# Side-chain substitutions in a minibinder against a Nonlabens MmcQ/YjbR protein

The binder covers a surface of loops and strands on a predicted DNA-binding protein of the MmcQ/YjbR family from Nonlabens. This surface mixes aromatic and methionine side chains with charged ones, mostly lysines. None of the binders has been made or assayed, so all structures and binding effects are computed.

Target sequence: MEVDQLQNYCLNKKGTTEEMPFDNETLVFKVMGKMFMLLGLGRWERGEQAINVKCDPQTAIELREQFDGVVVGAFHMSKKHWNTIRVNQSMPDVEVFTWIDHSYELVVSGMTKKLQAELKLLD

Starting binder, 87 residues: MSLKEELKVLKRLEEAVEVAEKMKKNGDLDDPGNDPDALIFAPHLLFDKLKNSKNKKIRKKMKELLKRLIEIFPEEKDFRDDVESYL

Computed backbone of the complex, before any changes:
């Protein structure tokens, strides 16, 4: 799995933007202005291939137990709601994409009904 | 990092803290149009870049800024735990 695959997967989701709002080394993917996936390009270049994704709190705990050392509580954000997933490890690529989907859906479901309706109208 | 670069990061950290303080004062932290995850991510990331600075003035200013962040986000246990040894 490479950065380009992750970028394309996120950007194919409706209403998604790619930004570097915090520094010149962190890619941030947002839906309607809210983050759902972060990728540290600097860390990736240094061999730390990982993403941050939002996750249901109970599911997040279960994933960390199932993928010990591969899924951990996210850095720089709430570990209750965010996981760091180390890619190209024991989790198959298809499952990594599933947890990106989960994050996107969680962020969308937490938006106002007005924003959800606006998102539905985008093509 | 050079001292010049560290001071630039410190200024950005202070600006991020001031933004979060203003939003809390205005009651905007809970506004559904805002992203609270981003409000704590930015200053936390910038702290991580500076935490190993040996410059005494930078370290002193950073302690001030971190204490202000803890007051803004008193329920952010993970942030407080991460920065506690620095304080």
């Amino acid at each position: 799995m490479e950065v380009d695959q992750l970028q394309n997967y996120c950007l194919n989701k409706k209403g998604t933007t790619e930004e570097m709002p915090f520094d010149n080394e962190t890619l941030v993917f947002k839906v309607m202005g809210k983050m759902f996936m972060l990728l540290g390009l600097g860390r990736w270049e240094r061999g730390e291939q990982a993403i941050n994704v939002k996750c249901d709190p109970q599911t997040a705990i279960e994933l960390r137990e199932q993928f010990d050392g591969v899924v951990v509580g996210a850095f720089h954000m709430s570990k209750k709601h965010w996981n760091t997933i180390r890619v190209n490890q024991s989790m198959p690529d298809v499952e990594v994409f599933t947890w990106i989907d989960h994050s996107y859906e969680l962020v969308v479901s937490g938006m106002t009904k007005k924003l959800q309706a606006e998102l539905k109208l985008l093509d | 990092m050079s001292l010049k670069e560290e001071l630039k990061v410190l200024k950005r950290l202070e600006e991020a803290v001031e933004v979060a303080e203003k939003m809390k004062k205005n009651g905007d932290l809970d506004d559904p149009g805002n992203d609270p995850d981003a409000l704590i991510f930015a200053p936390h990331l910038l702290f991580d870049k500076l935490k190993n600075s040996k410059n005494k003035k930078i370290r002193k200013k950073m302690k001030e800024l971190l204490k202000r962040l803890i007051e803004i986000f008193p329920e952010e246990k993970d942030f407080r735990d991460d920065v506690e040894s620095y304080l």

Each variant is built from and compared with the baseline, the best design up to that point.

## Helix 2 and its neighbors

Against the baseline, leucine 45 to phenylalanine loses on predicted binding. In helix 2 of the binder, Leu45 only grazes target Phe22, Asp23 and His76. The ring packs against all of them, and binder Asp48 gains a hydrogen bond to His76, so the contacts do not explain the loss.

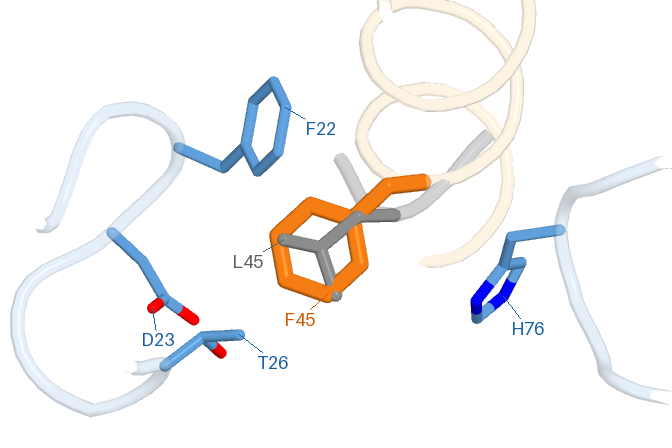
Leucine 45 to phenylalanine near target Phe22, Asp23 and His76, with the old side chain gray, the new one orange and target residues blue. Here and below, any dashes link polar atoms that lie close in one sampled model; the text counts only contacts that most of the models share.

The variant combining phenylalanine 41 to leucine with leucine 45 to glycine is expected to bind far less tightly than the baseline. No reliable pose emerges. Binder Phe41 normally lies against target Phe22, Leu38, His76 and Met77. Leucine may underfill that site and glycine may loosen the helix, but their effects cannot be separated.

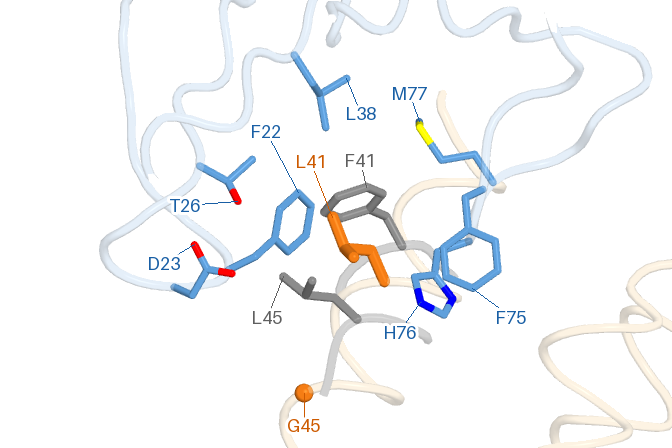
Phenylalanine 41 to leucine and leucine 45 to glycine, with target Phe22, Leu38, His76 and Met77.

For proline 32 to alanine with aspartate 37 to serine, the predicted verdict is strongly unfavorable. The binder's placement becomes uncertain. In the baseline, its loop residue Pro32 touches target Thr112 and forms a backbone hydrogen bond to Lys34. Its Asp37, in helix 2, makes a salt bridge with target Lys54 and a hydrogen bond to Trp82. Serine cannot supply that charge, though either substitution could be responsible.

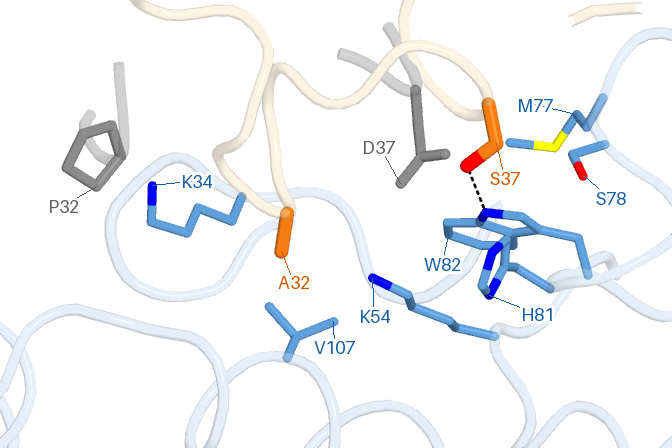
Proline 32 to alanine and aspartate 37 to serine, with target Lys34, Lys54 and Trp82.

Aspartate 48 to asparagine seems to hurt predicted binding badly. The amide still rests on target His76 and hydrogen-bonds to it, but the salt bridge to target Arg43 disappears. Since the side chains are similar in shape, the lost charge is a plausible cause.

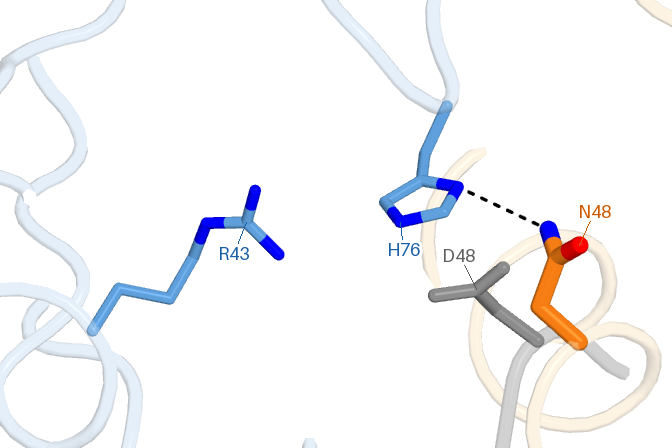
Aspartate 48 to asparagine, with target Arg43 and His76.

Once leucine 45 to tryptophan is introduced, the modelled interaction weakens sharply. The light contact with target Phe22, Asp23 and His76 gives way to an unresolved pose. Together with the phenylalanine result, this suggests that the site tolerates large rings poorly.

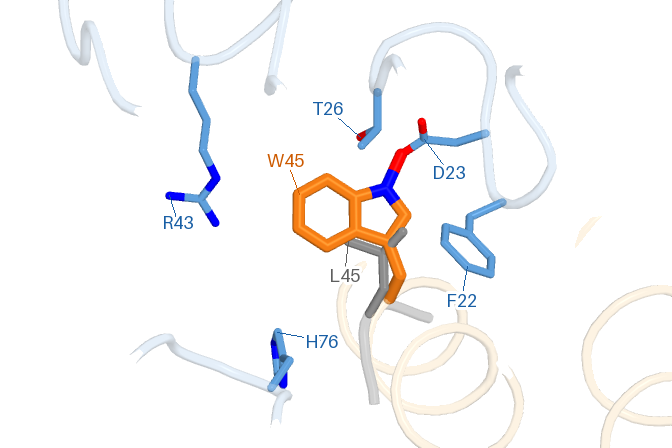
Leucine 45 to tryptophan, with target Phe22, Asp23 and His76.

Aspartate 37 to methionine with phenylalanine 41 to serine loses heavily to the baseline on computed binding. The complex cannot be modelled with confidence. The pair removes both the charge facing target Lys54 and the ring against target Phe22 and Met77, and either loss might suffice.

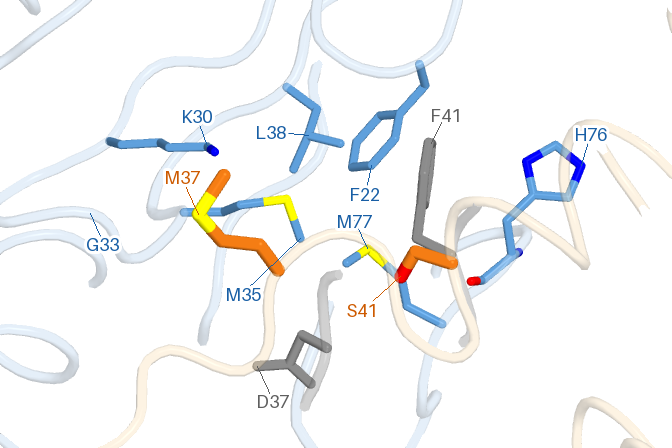
Aspartate 37 to methionine and phenylalanine 41 to serine, laid onto the earlier design's pose, with target Phe22, Met35, Leu38 and Met77.

Taken alone, aspartate 37 to leucine is predicted to make binding much weaker. It yields no dependable pose. Leucine roughly matches aspartate in shape but can neither pair with target Lys54 nor accept a hydrogen bond from Trp82. All the replacements at this position are consistent with a need for the carboxylate.

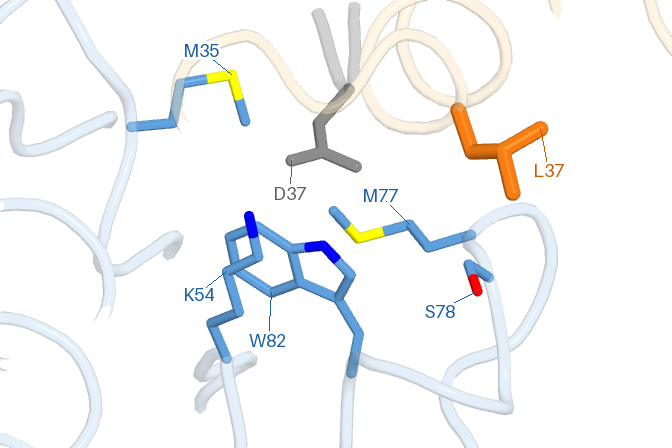
Aspartate 37 to leucine, with target Lys54, Met77 and Trp82.

For alanine 38 to glycine, the computed binding verdict is unfavorable. The alanine methyl fits against target Phe22 and Met35, which glycine hardly reaches. The pose shifts, and binder Pro32 loses target Lys34 and Thr112. The methyl probably helps seat helix 2, and may also stabilize it.

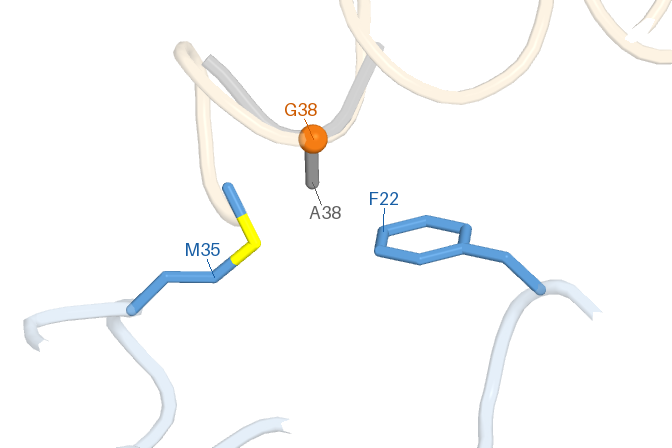
Alanine 38 to glycine, with target Phe22 and Met35.

Alanine 38 to glycine with aspartate 78 to glutamine appears to hurt predicted binding severely. No trustworthy pose remains. Binder Asp78, in helix 4, normally leans on target Lys79 and hydrogen-bonds to its backbone. Glycine alone is less damaging, so the longer, neutral glutamine probably adds to the loss.

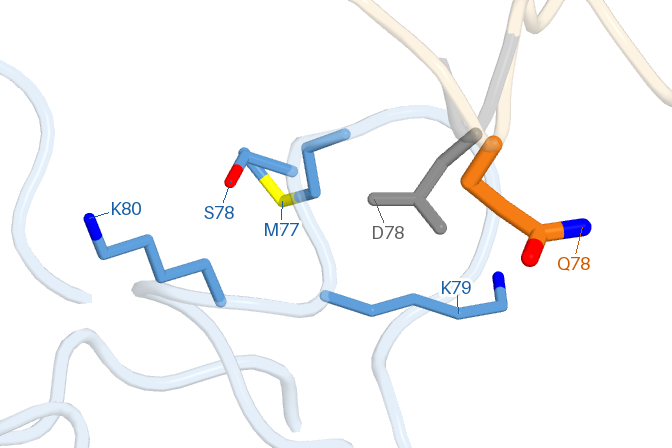
Aspartate 78 to glutamine, laid onto the earlier design's pose, with target Ser78, Lys79 and Lys80.

With phenylalanine 41 to lysine, the modelled interaction weakens greatly. The binder has no well-defined position. A flexible, charged chain replaces the ring among target Phe22, Leu38, His76 and Met77. As with the leucine and serine variants, the result suggests that this site needs a large hydrophobic group.

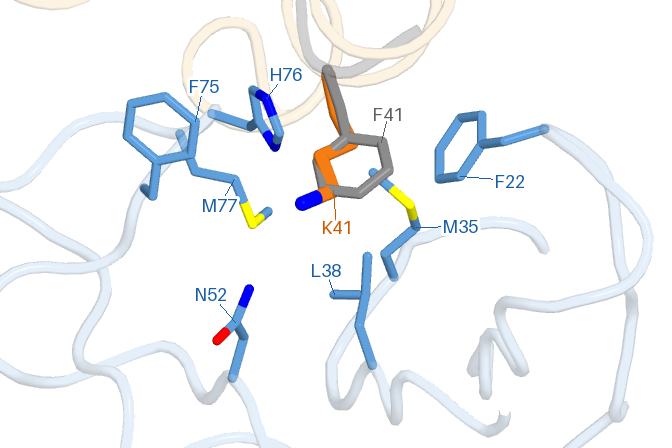
Phenylalanine 41 to lysine, with target Phe22, Leu38, His76 and Met77.

## Helices 2 and 4 around target His76

Against the baseline, histidine 44 to lysine with lysine 49 to arginine loses by a wide margin on predicted binding. The pose is again uncertain. Binder His44 ordinarily sits on target His76, while binder Lys49 pairs with target Asp23. Arginine keeps that charge, which casts some suspicion on the new lysine, but neither substitution is isolated.

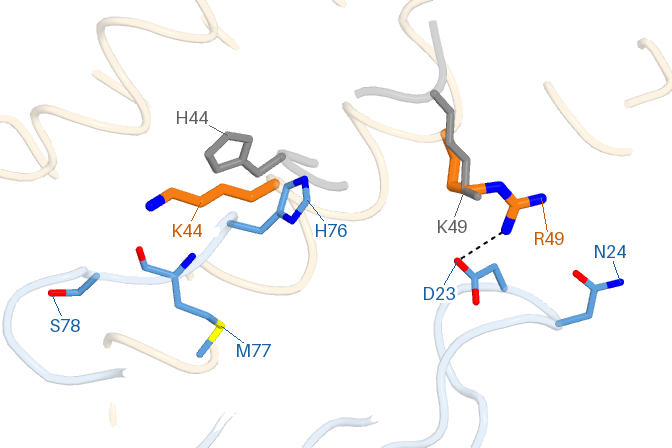
Histidine 44 to lysine and lysine 49 to arginine, with target Asp23 and His76.

The variant with histidine 44 to asparagine and phenylalanine 79 to leucine is predicted to bind more tightly than the baseline. Binder Asn44 keeps the contact with target His76. Binder Leu79 packs against target His76 and Met77, where phenylalanine has no steady contact. Binder Glu76 gains a hydrogen bond to target Ser78, and binder Asp82 a salt bridge to target Lys79, although binder Asp78 loses its hydrogen bond. The smaller side chains may together let helix 4 settle closer. Both are carried forward.

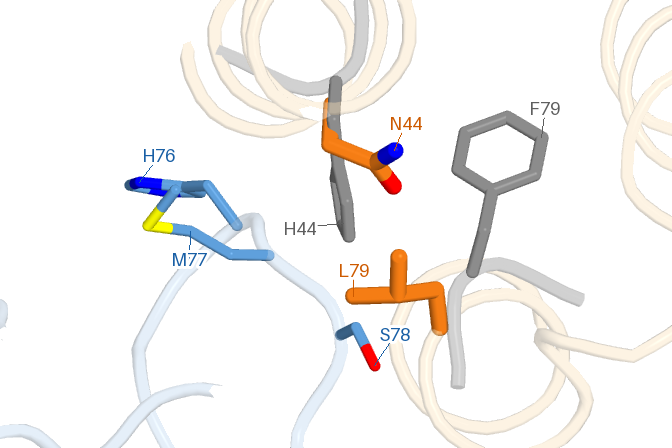
Histidine 44 to asparagine and phenylalanine 79 to leucine, with target His76, Met77 and Ser78.

## The loop before helix 2 and accompanying sites

For leucine 29 to proline, the predicted binding verdict is favorable. Binder Leu29 has no lasting target contact, whereas Pro29 takes over from binder Pro32 in touching target Thr112 and forming a backbone hydrogen bond to Lys34. Binder Asp30 now hydrogen-bonds to target Thr112, pairs with Lys114 and touches Leu115, while binder Phe41 loses target Thr26. Proline restricts the backbone and may favor this loop arrangement. It joins the baseline.

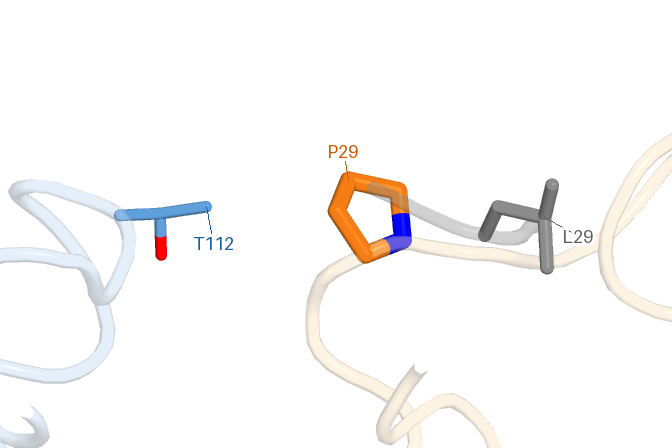
Leucine 29 to proline, with target Thr112 and the old binder laid onto the new pose.

Aspartate 35 to glutamate with glutamate 76 to phenylalanine seems to harm predicted binding greatly. Binder Asp35 rests on target Lys34 and hydrogen-bonds to the backbone of Met35, and binder Glu76 brushes target Ser78. Neither replacement holds a steady contact. Binder Pro29 also loses its contacts, and Asp30 its salt bridge. Glutamate may be too long for the loop geometry, though the phenylalanine could contribute.

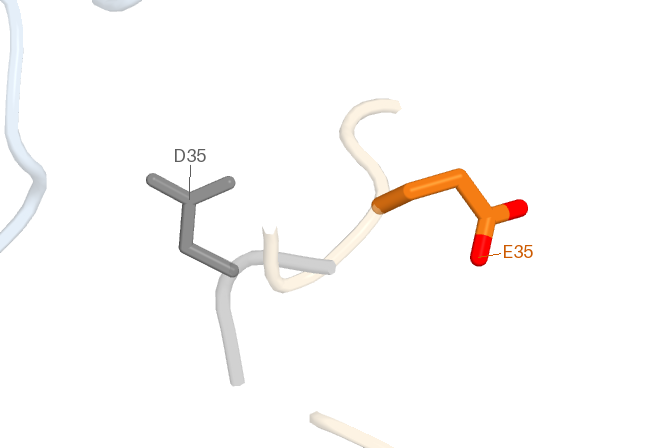
Aspartate 35 to glutamate, with the old binder laid onto the new pose and no target residue close enough to draw.

Once asparagine 34 to histidine and phenylalanine 47 to methionine are introduced, the modelled interaction strengthens. Binder His34 keeps the backbone hydrogen bond to target Lys34, and position 47 in helix 2 has no steady target contact before or after. Binder Lys49 regains its salt bridge to target Asp23. Binder Asp30 trades its salt bridge with target Lys114 for packing and loses Leu115, while binder Pro29 leaves target Thr112. These mixed changes do not clearly explain the gain. Both substitutions are kept.

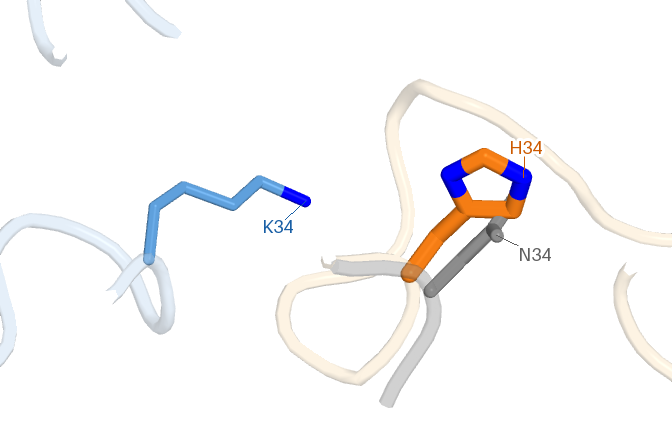
Asparagine 34 to histidine, with target Lys34.

Aspartate 35 to proline with aspartate 78 to leucine falls far behind the baseline on computed binding. Binder Pro35 loses the contacts with target Lys34 and Met35. Binder Leu78 still touches target Lys79, but its side chain cannot hydrogen-bond to the backbone. Binder Asp30 leaves target Thr112 and Lys114, and a new salt bridge from binder Asp28 to target Lys34 apparently fails to compensate. Either substitution may drive the loss.

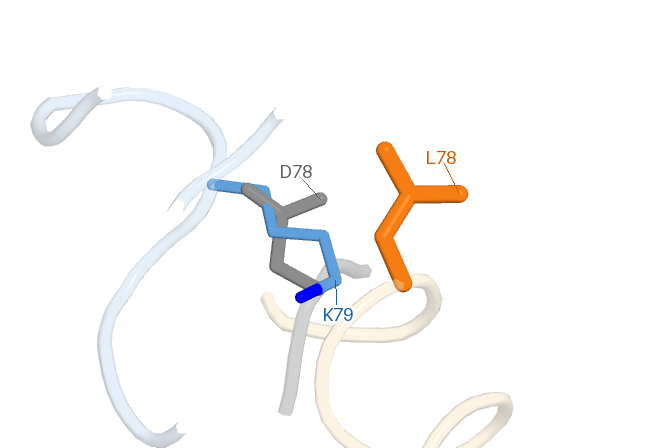
Aspartate 78 to leucine, with target Lys79 and the old binder laid onto the new pose.

## What the predictions favor

The best design carries Pro29, His34, Asn44, Met47 and Leu79. It has a confidently modelled interface and is predicted to bind far better than the starting binder.

Final binder: MSLKEELKVLKRLEEAVEVAEKMKKNGDPDDPGHDPDALIFAPNLLMDKLKNSKNKKIRKKMKELLKRLIEIFPEEKDLRDDVESYL

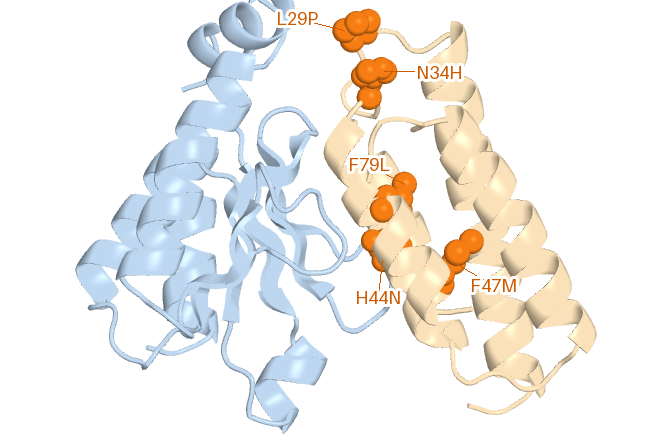
The final complex, with the target pale blue, the binder pale orange and side chains that differ from the start as orange spheres.

The predictions favor a hydrophobic center on helix 2, with binder Phe41 against target Phe22, Leu38, His76 and Met77, and the small Ala38 and Ala42 against Phe22. Around it, they favor aspartate at binder position 37 for target Lys54 and Trp82, and at 48 beside target His76, although the Arg43 salt bridge is absent from the final model. Binder Lys49 supplies a positive charge for target Asp23 and Glu25, and binder Asp82 a negative one for target Lys79.

Aspartates at binder positions 35 and 78 appear well suited to hydrogen bonding with the target backbone, though they are only replaced in combinations. Proline at 29 is favored, as are Asn44 with Leu79 and His34 with Met47, each as a pair. Pro29, Met47 and Leu79 make no steady target contact in the final model, so any benefit from them may be indirect.

The predictions argue against large rings at binder position 45, glycine at 38, lysine at 41 and removal of the negative charge at 37 or 48.